# Antibody Fv edits against the DnaJ J domain

The target was the J domain of the chaperone protein DnaJ from Zymomonas mobilis subsp. mobilis.

Target sequence: DYYSLLEVERTADDKTIKTSYRRLAMRYHPDRNPGDSDAEERFKAISEAYDCLKDPQKRAAYDRYG

Starting Fv, with the heavy chain (HC) and light chain (LC) each numbered sequentially: VH: QVQLQQSGAELVRPGASVTLSCKASGYTFEDLNIHWVKQTPVHGLEWIGTIDPETDKTAYNQKFKGKAILTAGKSSSTAYMELRSLTSEDSAVYYCTGATIGGDYWGQGTLVTVSA VL: DVVMTQTPLSLPVSLGDQASISCRSSQSVVDFMGDNRLHWYLQKPGQSPNLLIYKASIRESGVPDRFSGSGSGTDFTLKISRVEAEDLGVYFCSQAFKFPLTFGGGTKLEIK

Predicted complex (target, then binder):
Amino acid sequence: DYYSLLEVERTADDKTIKTSYRRLAMRYHPDRNPGDSDAEERFKAISEAYDCLKDPQKRAAYDRYG
Amino acid sequence: QVQLQQSGAELVRPGASVTLSCKASGYTFEDLNIHWVKQTPVHGLEWIGTIDPETDKTAYNQKFKGKAILTAGKSSSTAYMELRSLTSEDSAVYYCTGATIGGDYWGQGTLVTVSA
Amino acid sequence: DVVMTQTPLSLPVSLGDQASISCRSSQSVVDFMGDNRLHWYLQKPGQSPNLLIYKASIRESGVPDRFSGSGSGTDFTLKISRVEAEDLGVYFCSQAFKFPLTFGGGTKLEIK
């Protein structure tokens, strides 16, 4: 799920989520990981998770429906 | 300043193995993947493989699988490449390199000479 | 494998001339973010390669503005507007789009 992808608890506040996202995005960024399709896949997954969880409305919907 | 300091030149016999080192300084070692590149006059620059020092995951150019083994020591901030079953075709300059947004960093190169 | 083809292999110039080096890839090197994963390096005699241009067109810090990169997809060019003695050496392009990472064969820039 999105919380495990970002390595945070489901109860994490926005600051914790943002901090974890920034760390993971730097680790798996295509600039750091040239040619690595596994890193690309991971980067897309964490970006999708953060796009959802950073928006209060999307987060509330995600927490409801999965 | 980011530096990748490589071990010194090696003169080795055919059939032996050698381990080259690449010591990183000036950044957090786990933040960059370390790549290894072979340079010869005949084949130019050839990518050997990469290691993620945080996870020890590797990826290899198929041409070098079984020839090269990549490892990393977090406590020493050093990446290693073992070259096995050396032949004269392994004589080359070997570089380690790290990539970041806005720049690559290269070690100074290690000359390996395999002499019969 | 993505094959990188550089031309010319040797480029003799006079100081102050413009120089132009071509690099072509056997397939597109544009990644999912729209960036060209194509880089240019200069290897001066007795040295390791040094990055000049990354993502086809962005100069690395400290690289003079007489160096410029252009192109997209599969066809890329490095230009030097006024060649200086310190620019001599071998230029390589590389793709960082997919494993195995690959390099062009090199272009030796030398004085006539």

All structures and outcomes described here came from computation, and none was measured by experiment.

## Trial 1: HC N33Y/A99G

HC N33, in CDR-H1, had a hydrogen bond to target N33, and HC A99, in CDR-H3, grazed target D31 and P34. The variant was predicted to perform far worse against the target than the starting Fv, which remained the working design.

Neither new residue could be placed reliably. Tyrosine may have been too bulky, or glycine may have loosened CDR-H3, but the pairing left their effects inseparable.

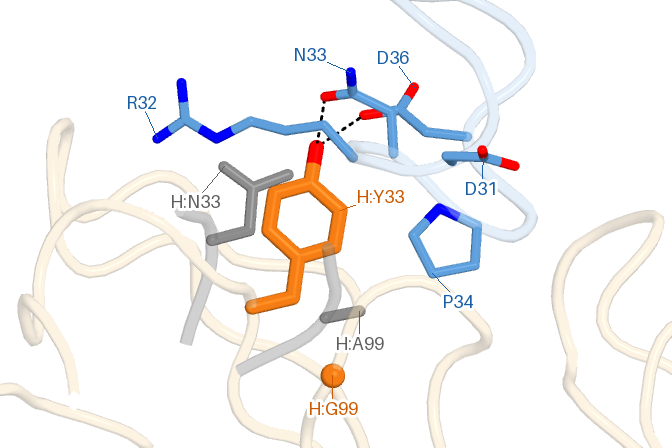
HC N33Y/A99G near target D31, R32, N33, P34 and D36, with old side chains in gray, new ones in orange and target residues in blue. The close-ups each come from a single predicted structure, whose polar contacts are dashed; the text goes by what most predictions agree on, which may be fewer bonds.

## Trial 2: LC F99Y

LC F99, in CDR-L3, lay against target G35 and D36 and made a backbone-to-backbone hydrogen bond with G35. The F99Y form was predicted to grip the target less tightly and was dropped.

The model gave no dependable position for the tyrosine. Its hydroxyl lengthens the side chain, so a lack of room beyond the ring was one possible cause.

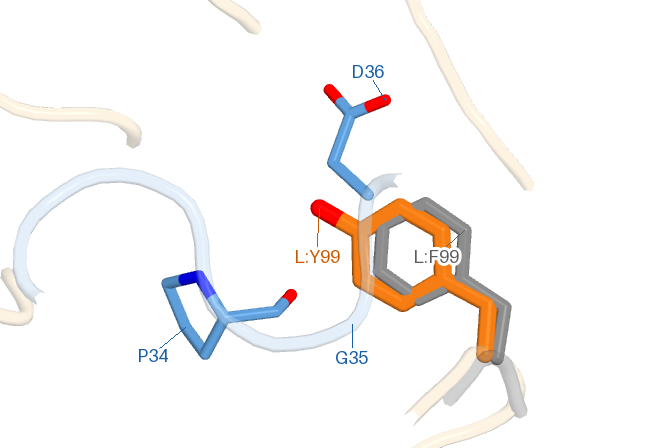
LC F99Y laid onto the earlier design's pose, with target P34, G35 and D36.

## Trial 3: HC N33T

This edit put threonine in place of the asparagine that was hydrogen-bonded to target N33. After N33T, the binder was predicted to hold on more tightly, and the variant became the working design.

HC T33 hydrogen-bonded to target R32, including its backbone. CDR-H3 also gained contacts: HC A99 packed against target R32, HC I101 reached target M26, and the backbone of HC G102 bonded to target D31. HC E54 lost its salt bridge with target R27. A compact side chain with a hydroxyl probably let the target loop settle closer to the HC, outweighing that loss.

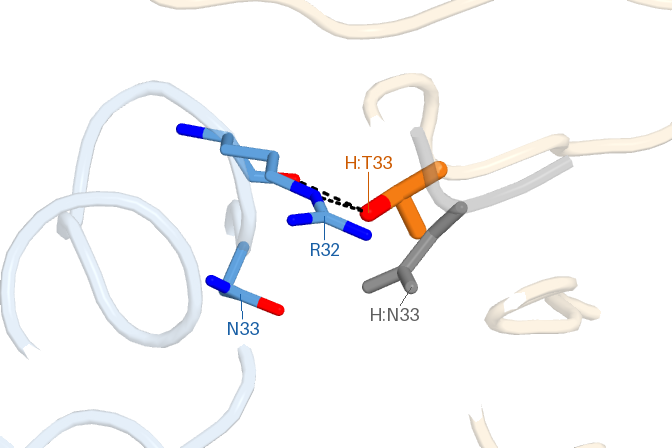
HC N33T with target R32 and N33.

## Trial 4: HC T100D/G102I

In CDR-H3, HC T100 had only marginal contact with target D31 and R32, while HC G102 made the backbone hydrogen bond to D31. Predicted affinity fell sharply, and the pair was discarded.

The modelled arrangement was too uncertain to read. Aspartate would bring a negative charge near the acidic target D31, and isoleucine could obstruct a backbone shape that glycine permits. Either might have been responsible.

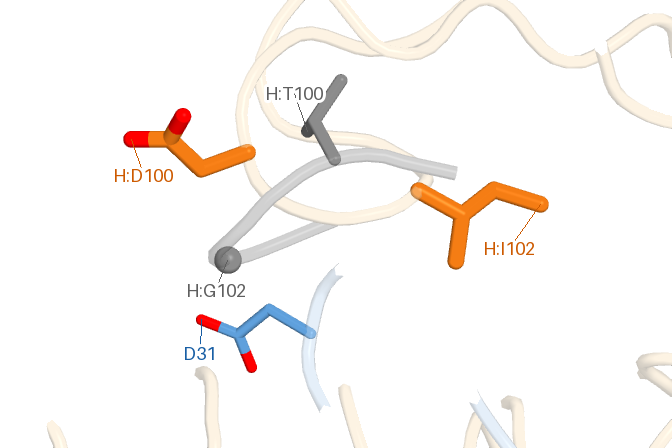
HC T100D/G102I with target D31.

## Trial 5: HC L32F/T33F

HC L32 brushed target R32, and its neighbour HC T33 was hydrogen-bonded to the same arginine. In the prediction, this variant engaged the target far less strongly than the working design, which was kept.

Neither ring had a trustworthy placement. Phenylalanine at HC 33 removed the hydroxyl and added bulk, echoing the earlier tyrosine, although both aromatics had arrived with a second edit.

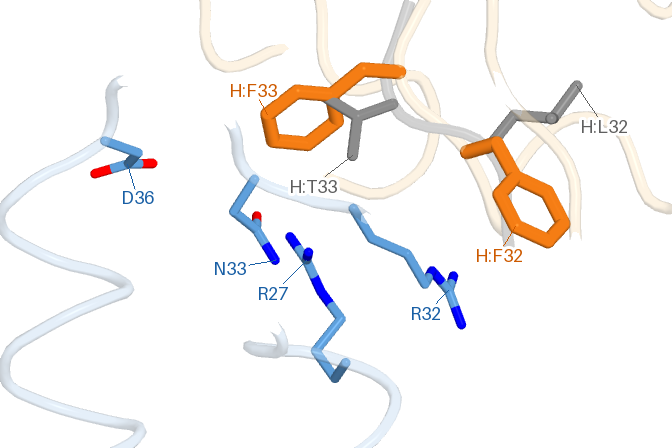
HC L32F/T33F with target R27, R32, N33 and D36.

## Trial 6: HC L32E

The leucine that lightly touched target R32 was replaced with glutamate. The variant was computed to perform worse than the working design and was not retained.

Despite its opposite charge, HC E32 formed no salt bridge and still only skimmed the arginine. HC A99 lost its packing against target R32, and HC I101 came away from target M26 and H29. This suggested that leucine helped support CDR-H3.

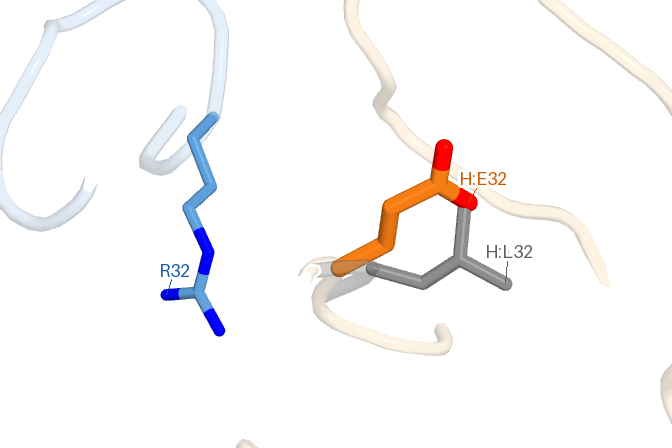
HC L32E with target R32.

## Trial 7: LC L101E

LC L101, in CDR-L3, sat just within reach of target P34 and G35. The L101E form was expected to grip the target much less tightly, so leucine stayed.

No reliable binding geometry emerged. Proline and glycine offer no charged partner, and a carboxylate beside them would probably lose contact with water for little return.

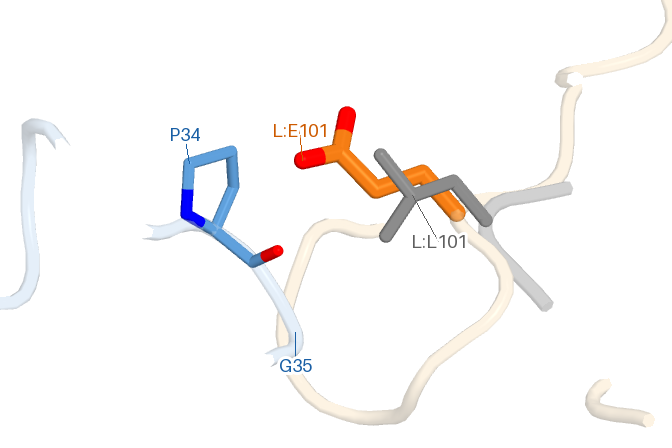
LC L101E laid onto the earlier design's pose, with target P34 and G35.

## Trial 8: HC L32N and LC R37P

HC L32 had slight contact with target R32. LC R37, in CDR-L1, packed against target P30 and formed a salt bridge with target D31. After these edits, the modelled hold was looser than that of the working design, and neither was carried forward.

The positions of both new residues were uncertain. Proline could not supply the salt bridge and might distort the loop, while asparagine gave up leucine's hydrophobic bulk. Their shares of the loss were unknown.

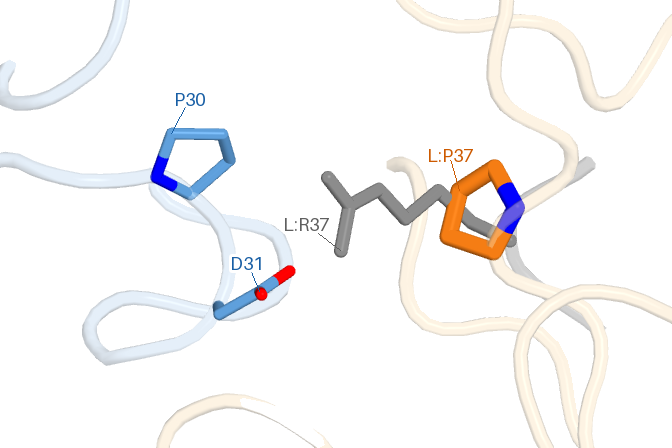
LC R37P with target P30 and D31.

## Trial 9: LC L101I

The leucine at the edge of target P34 and G35 was exchanged for its isomer. Predicted affinity stayed about the same, and the working design kept leucine.

LC I101 packed against target P34, though this brought no clear benefit. A hydrocarbon side chain of this size appeared to suit the proline ring with either branching pattern.

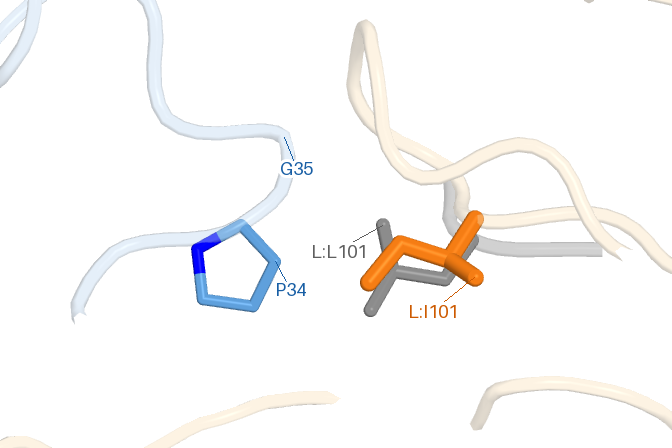
LC L101I with target P34 and G35.

## Trial 10: HC T33E

Glutamate replaced the threonine that held target R32 through hydrogen bonds. The variant was predicted to engage the target less strongly than the working design and was set aside.

The glutamate could not be located with confidence. It might in principle pair with arginine, but its longer, charged side chain probably fitted poorly where threonine had reached the target backbone.

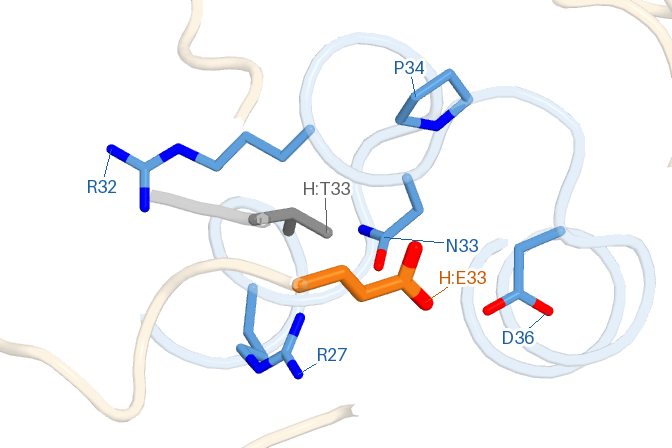
HC T33E with target R27, R32, N33, P34 and D36.

## Trial 11: LC L101T

Threonine was substituted for the leucine that bordered target P34 and G35. Against the target, the variant was predicted to perform far worse than the working design, and it went no further.

Its placement was unresolved. Threonine branches like the tolerated isoleucine but is smaller and polar. Together with the glutamate result, this pointed to a need for hydrophobic bulk at LC 101, however light the original contact looked.

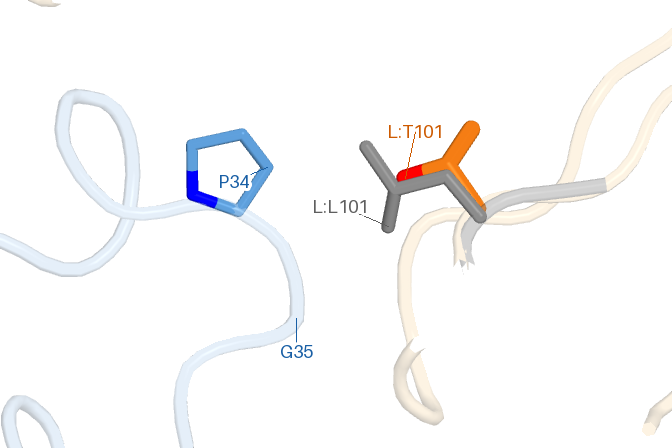
LC L101T laid onto the earlier design's pose, with target P34 and G35.

## Trial 12: LC R37L

This time the arginine that lay against target P30 and paired with target D31 was changed alone. The R37L form had a weaker predicted grip, so arginine was retained.

LC L37 made no lasting contact with the target. LC M33 also lost its packing against target P30, and the framework residue LC Y54 lost its packing against target D31. Arginine's reach and charge seemed to hold this stretch against the LC, consistent with the earlier proline variant.

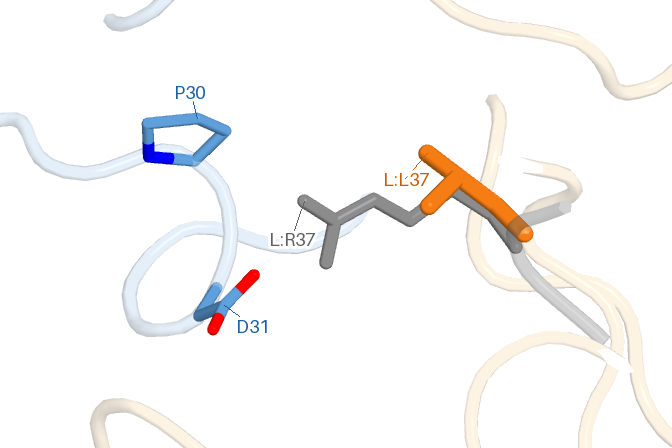
LC R37L with target P30 and D31.

## Trial 13: LC F32H

LC F32, in CDR-L1, rested on a patch formed by target P30 and the helix residues E40, F43 and K44. After F32H, the binder was predicted to hold on about as tightly as the working design, which stayed unchanged.

LC H32 packed against target E40 and K44 and hydrogen-bonded to E40 through both backbone and side chain, but no longer packed against P30 or F43. LC D31 also came close to the like-charged target E40. The polar gains may have roughly balanced this repulsion and the lost packing.

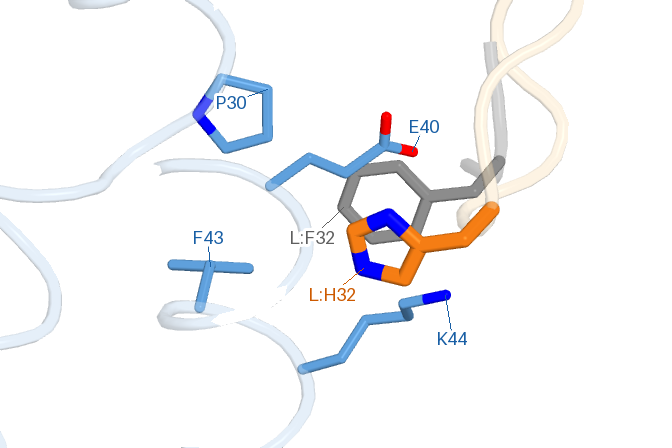
LC F32H with target P30, E40, F43 and K44.

## Trial 14: LC F32I

Isoleucine replaced the same phenylalanine on target P30, E40, F43 and K44. Predicted affinity went down, and the edit was dropped.

LC I32 kept the packing against target E40 and K44 and made a backbone hydrogen bond to E40. Like histidine, it lost P30 and F43, but it had no side-chain hydrogen bond to offer in exchange, which may explain the difference.

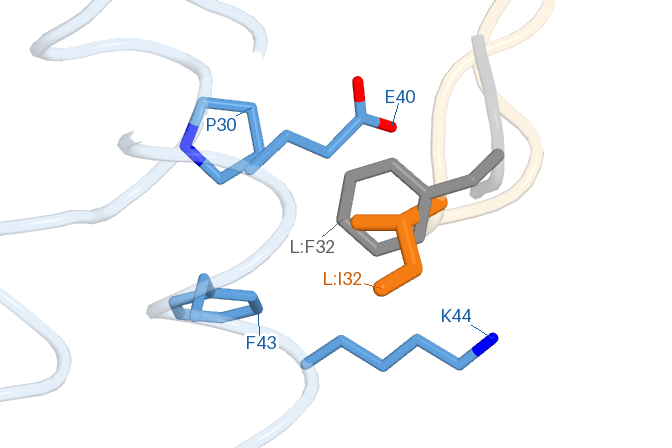
LC F32I with target P30, E40, F43 and K44.

## Trial 15: HC T33N and LC F99Q

HC T33, bonded to target R32, reverted to asparagine. LC F99, which lay on target G35 and D36 with a backbone bond to G35, became glutamine. The variant was modelled as engaging the target about as strongly as the working design and did not replace it.

HC N33 only grazed target R32 and N33. The salt bridge from HC E54 to target R27 returned, while HC A99 lost its packing on target R32 and LC Y54 its packing on target D31. LC Q99 kept the G35 contacts, lost the D36 packing and added a hydrogen bond to the backbone of target P34. Since threonine had earlier outperformed asparagine, glutamine may have offset the reversion, though it was not tested alone.

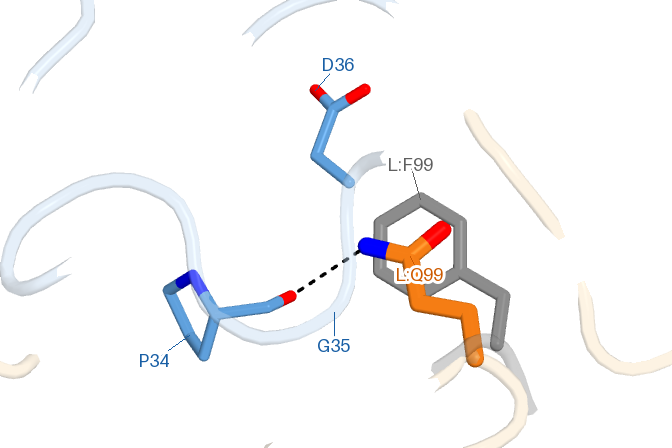
LC F99Q with target P34, G35 and D36.

## Trial 16: HC E30D

HC E30, in CDR-H1, hydrogen-bonded to target R32 through its own backbone. The E30D variant was predicted to perform better against the target and became the working design.

HC D30 kept that bond, and the backbone of HC L32 gained one to the same arginine. The new side chain made no contact itself, so the benefit was probably indirect, perhaps through a CDR-H1 shape that presented its backbone more favorably.

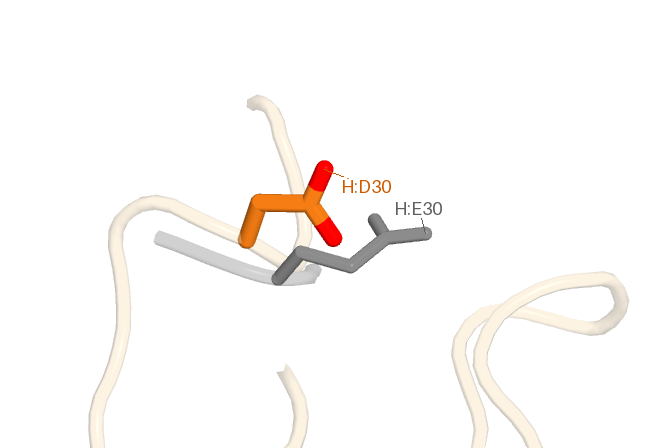
HC E30D, with no target residue close enough to be drawn.

## Trial 17: HC T33F/G102S

HC T33 now packed against target R32 as well as hydrogen-bonding to it, and HC G102 still bonded to target D31 through its backbone. This form was predicted to grip the target far less tightly, and both edits were discarded.

The model yielded no credible placement for either residue. An aromatic at HC 33 again accompanied a large loss, as did replacing HC G102, but neither change had been isolated.

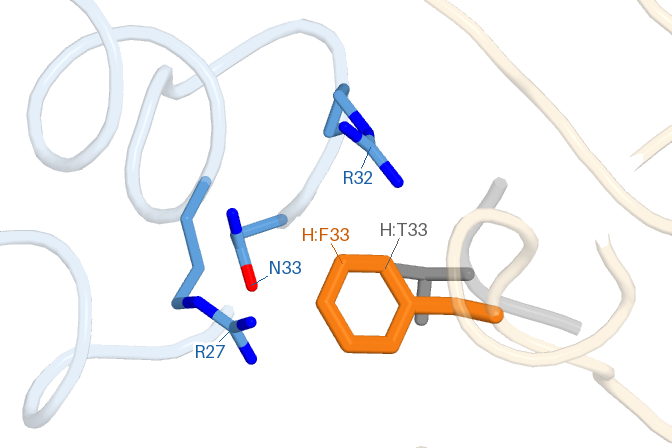
HC T33F with target R27, R32 and N33.

## Trial 18: HC T100V and LC F99H

HC T100 made only glancing contact with target D31 and R32. LC F99 packed against target G35 and D36 and shared a backbone hydrogen bond with G35. After these edits, the predicted hold was tighter than that of the working design, and both were carried forward.

HC V100 remained as peripheral as threonine had been. LC H99 preserved phenylalanine's contacts and added a hydrogen bond to the backbone of target P34, as glutamine had. A compact polar ring plausibly combined packing with hydrogen bonding where tyrosine was too long, but valine could also have contributed.

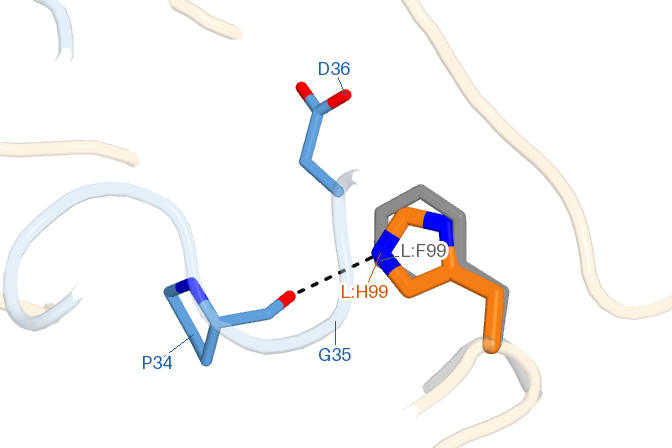
LC F99H with target P34, G35 and D36.

## Final design

The best design overall carried HC E30D/N33T/T100V and LC F99H. It was predicted to bind far better than the starting Fv, with moderate confidence in the modelled interface.

Final sequence: VH: QVQLQQSGAELVRPGASVTLSCKASGYTFDDLTIHWVKQTPVHGLEWIGTIDPETDKTAYNQKFKGKAILTAGKSSSTAYMELRSLTSEDSAVYYCTGAVIGGDYWGQGTLVTVSA VL: DVVMTQTPLSLPVSLGDQASISCRSSQSVVDFMGDNRLHWYLQKPGQSPNLLIYKASIRESGVPDRFSGSGSGTDFTLKISRVEAEDLGVYFCSQAFKHPLTFGGGTKLEIK

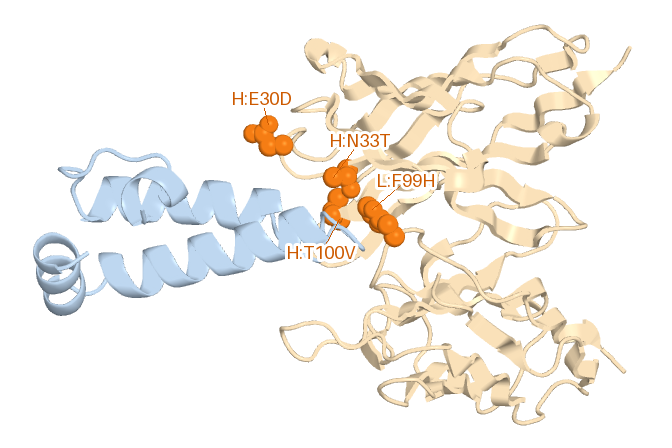
The whole final complex, with the target in pale blue, the binder in pale orange and side chains that differ from the start as orange spheres.

## What the predictions favor for this target

The predictions favored a close fit around the target loop from H29 to D36. Target R32 was held by a salt bridge from HC D52, by the backbones of HC D30 and L32, and by HC T33. Small, hydroxyl-bearing threonine was preferred at HC 33, aspartate over glutamate at HC 30, and leucine at HC 32.

Target D31 was met by positive charge from LC R37 and K55, and by hydrogen bonds from LC Y54 and the backbone of HC G102. Target P34 and G35 suited leucine or isoleucine at LC 101 and backbone bonds from LC A96 and H99. A side chain at LC 99 able to bond to the P34 backbone looked useful, although that evidence came from paired edits.

Around this core, LC F32 covered target P30, E40, F43 and K44, with histidine a comparable alternative. HC I101 supplied hydrophobic packing against target M26 and H29, and HC K57 paired with target D36 and D38.

The predictions argued against glutamate at HC 32 or 33, glutamate or threonine at LC 101, tyrosine at LC 99, isoleucine at LC 32, and removal of LC R37. Aromatics at HC 33 and replacements for HC G102 also looked best avoided, though these were only tried alongside other edits.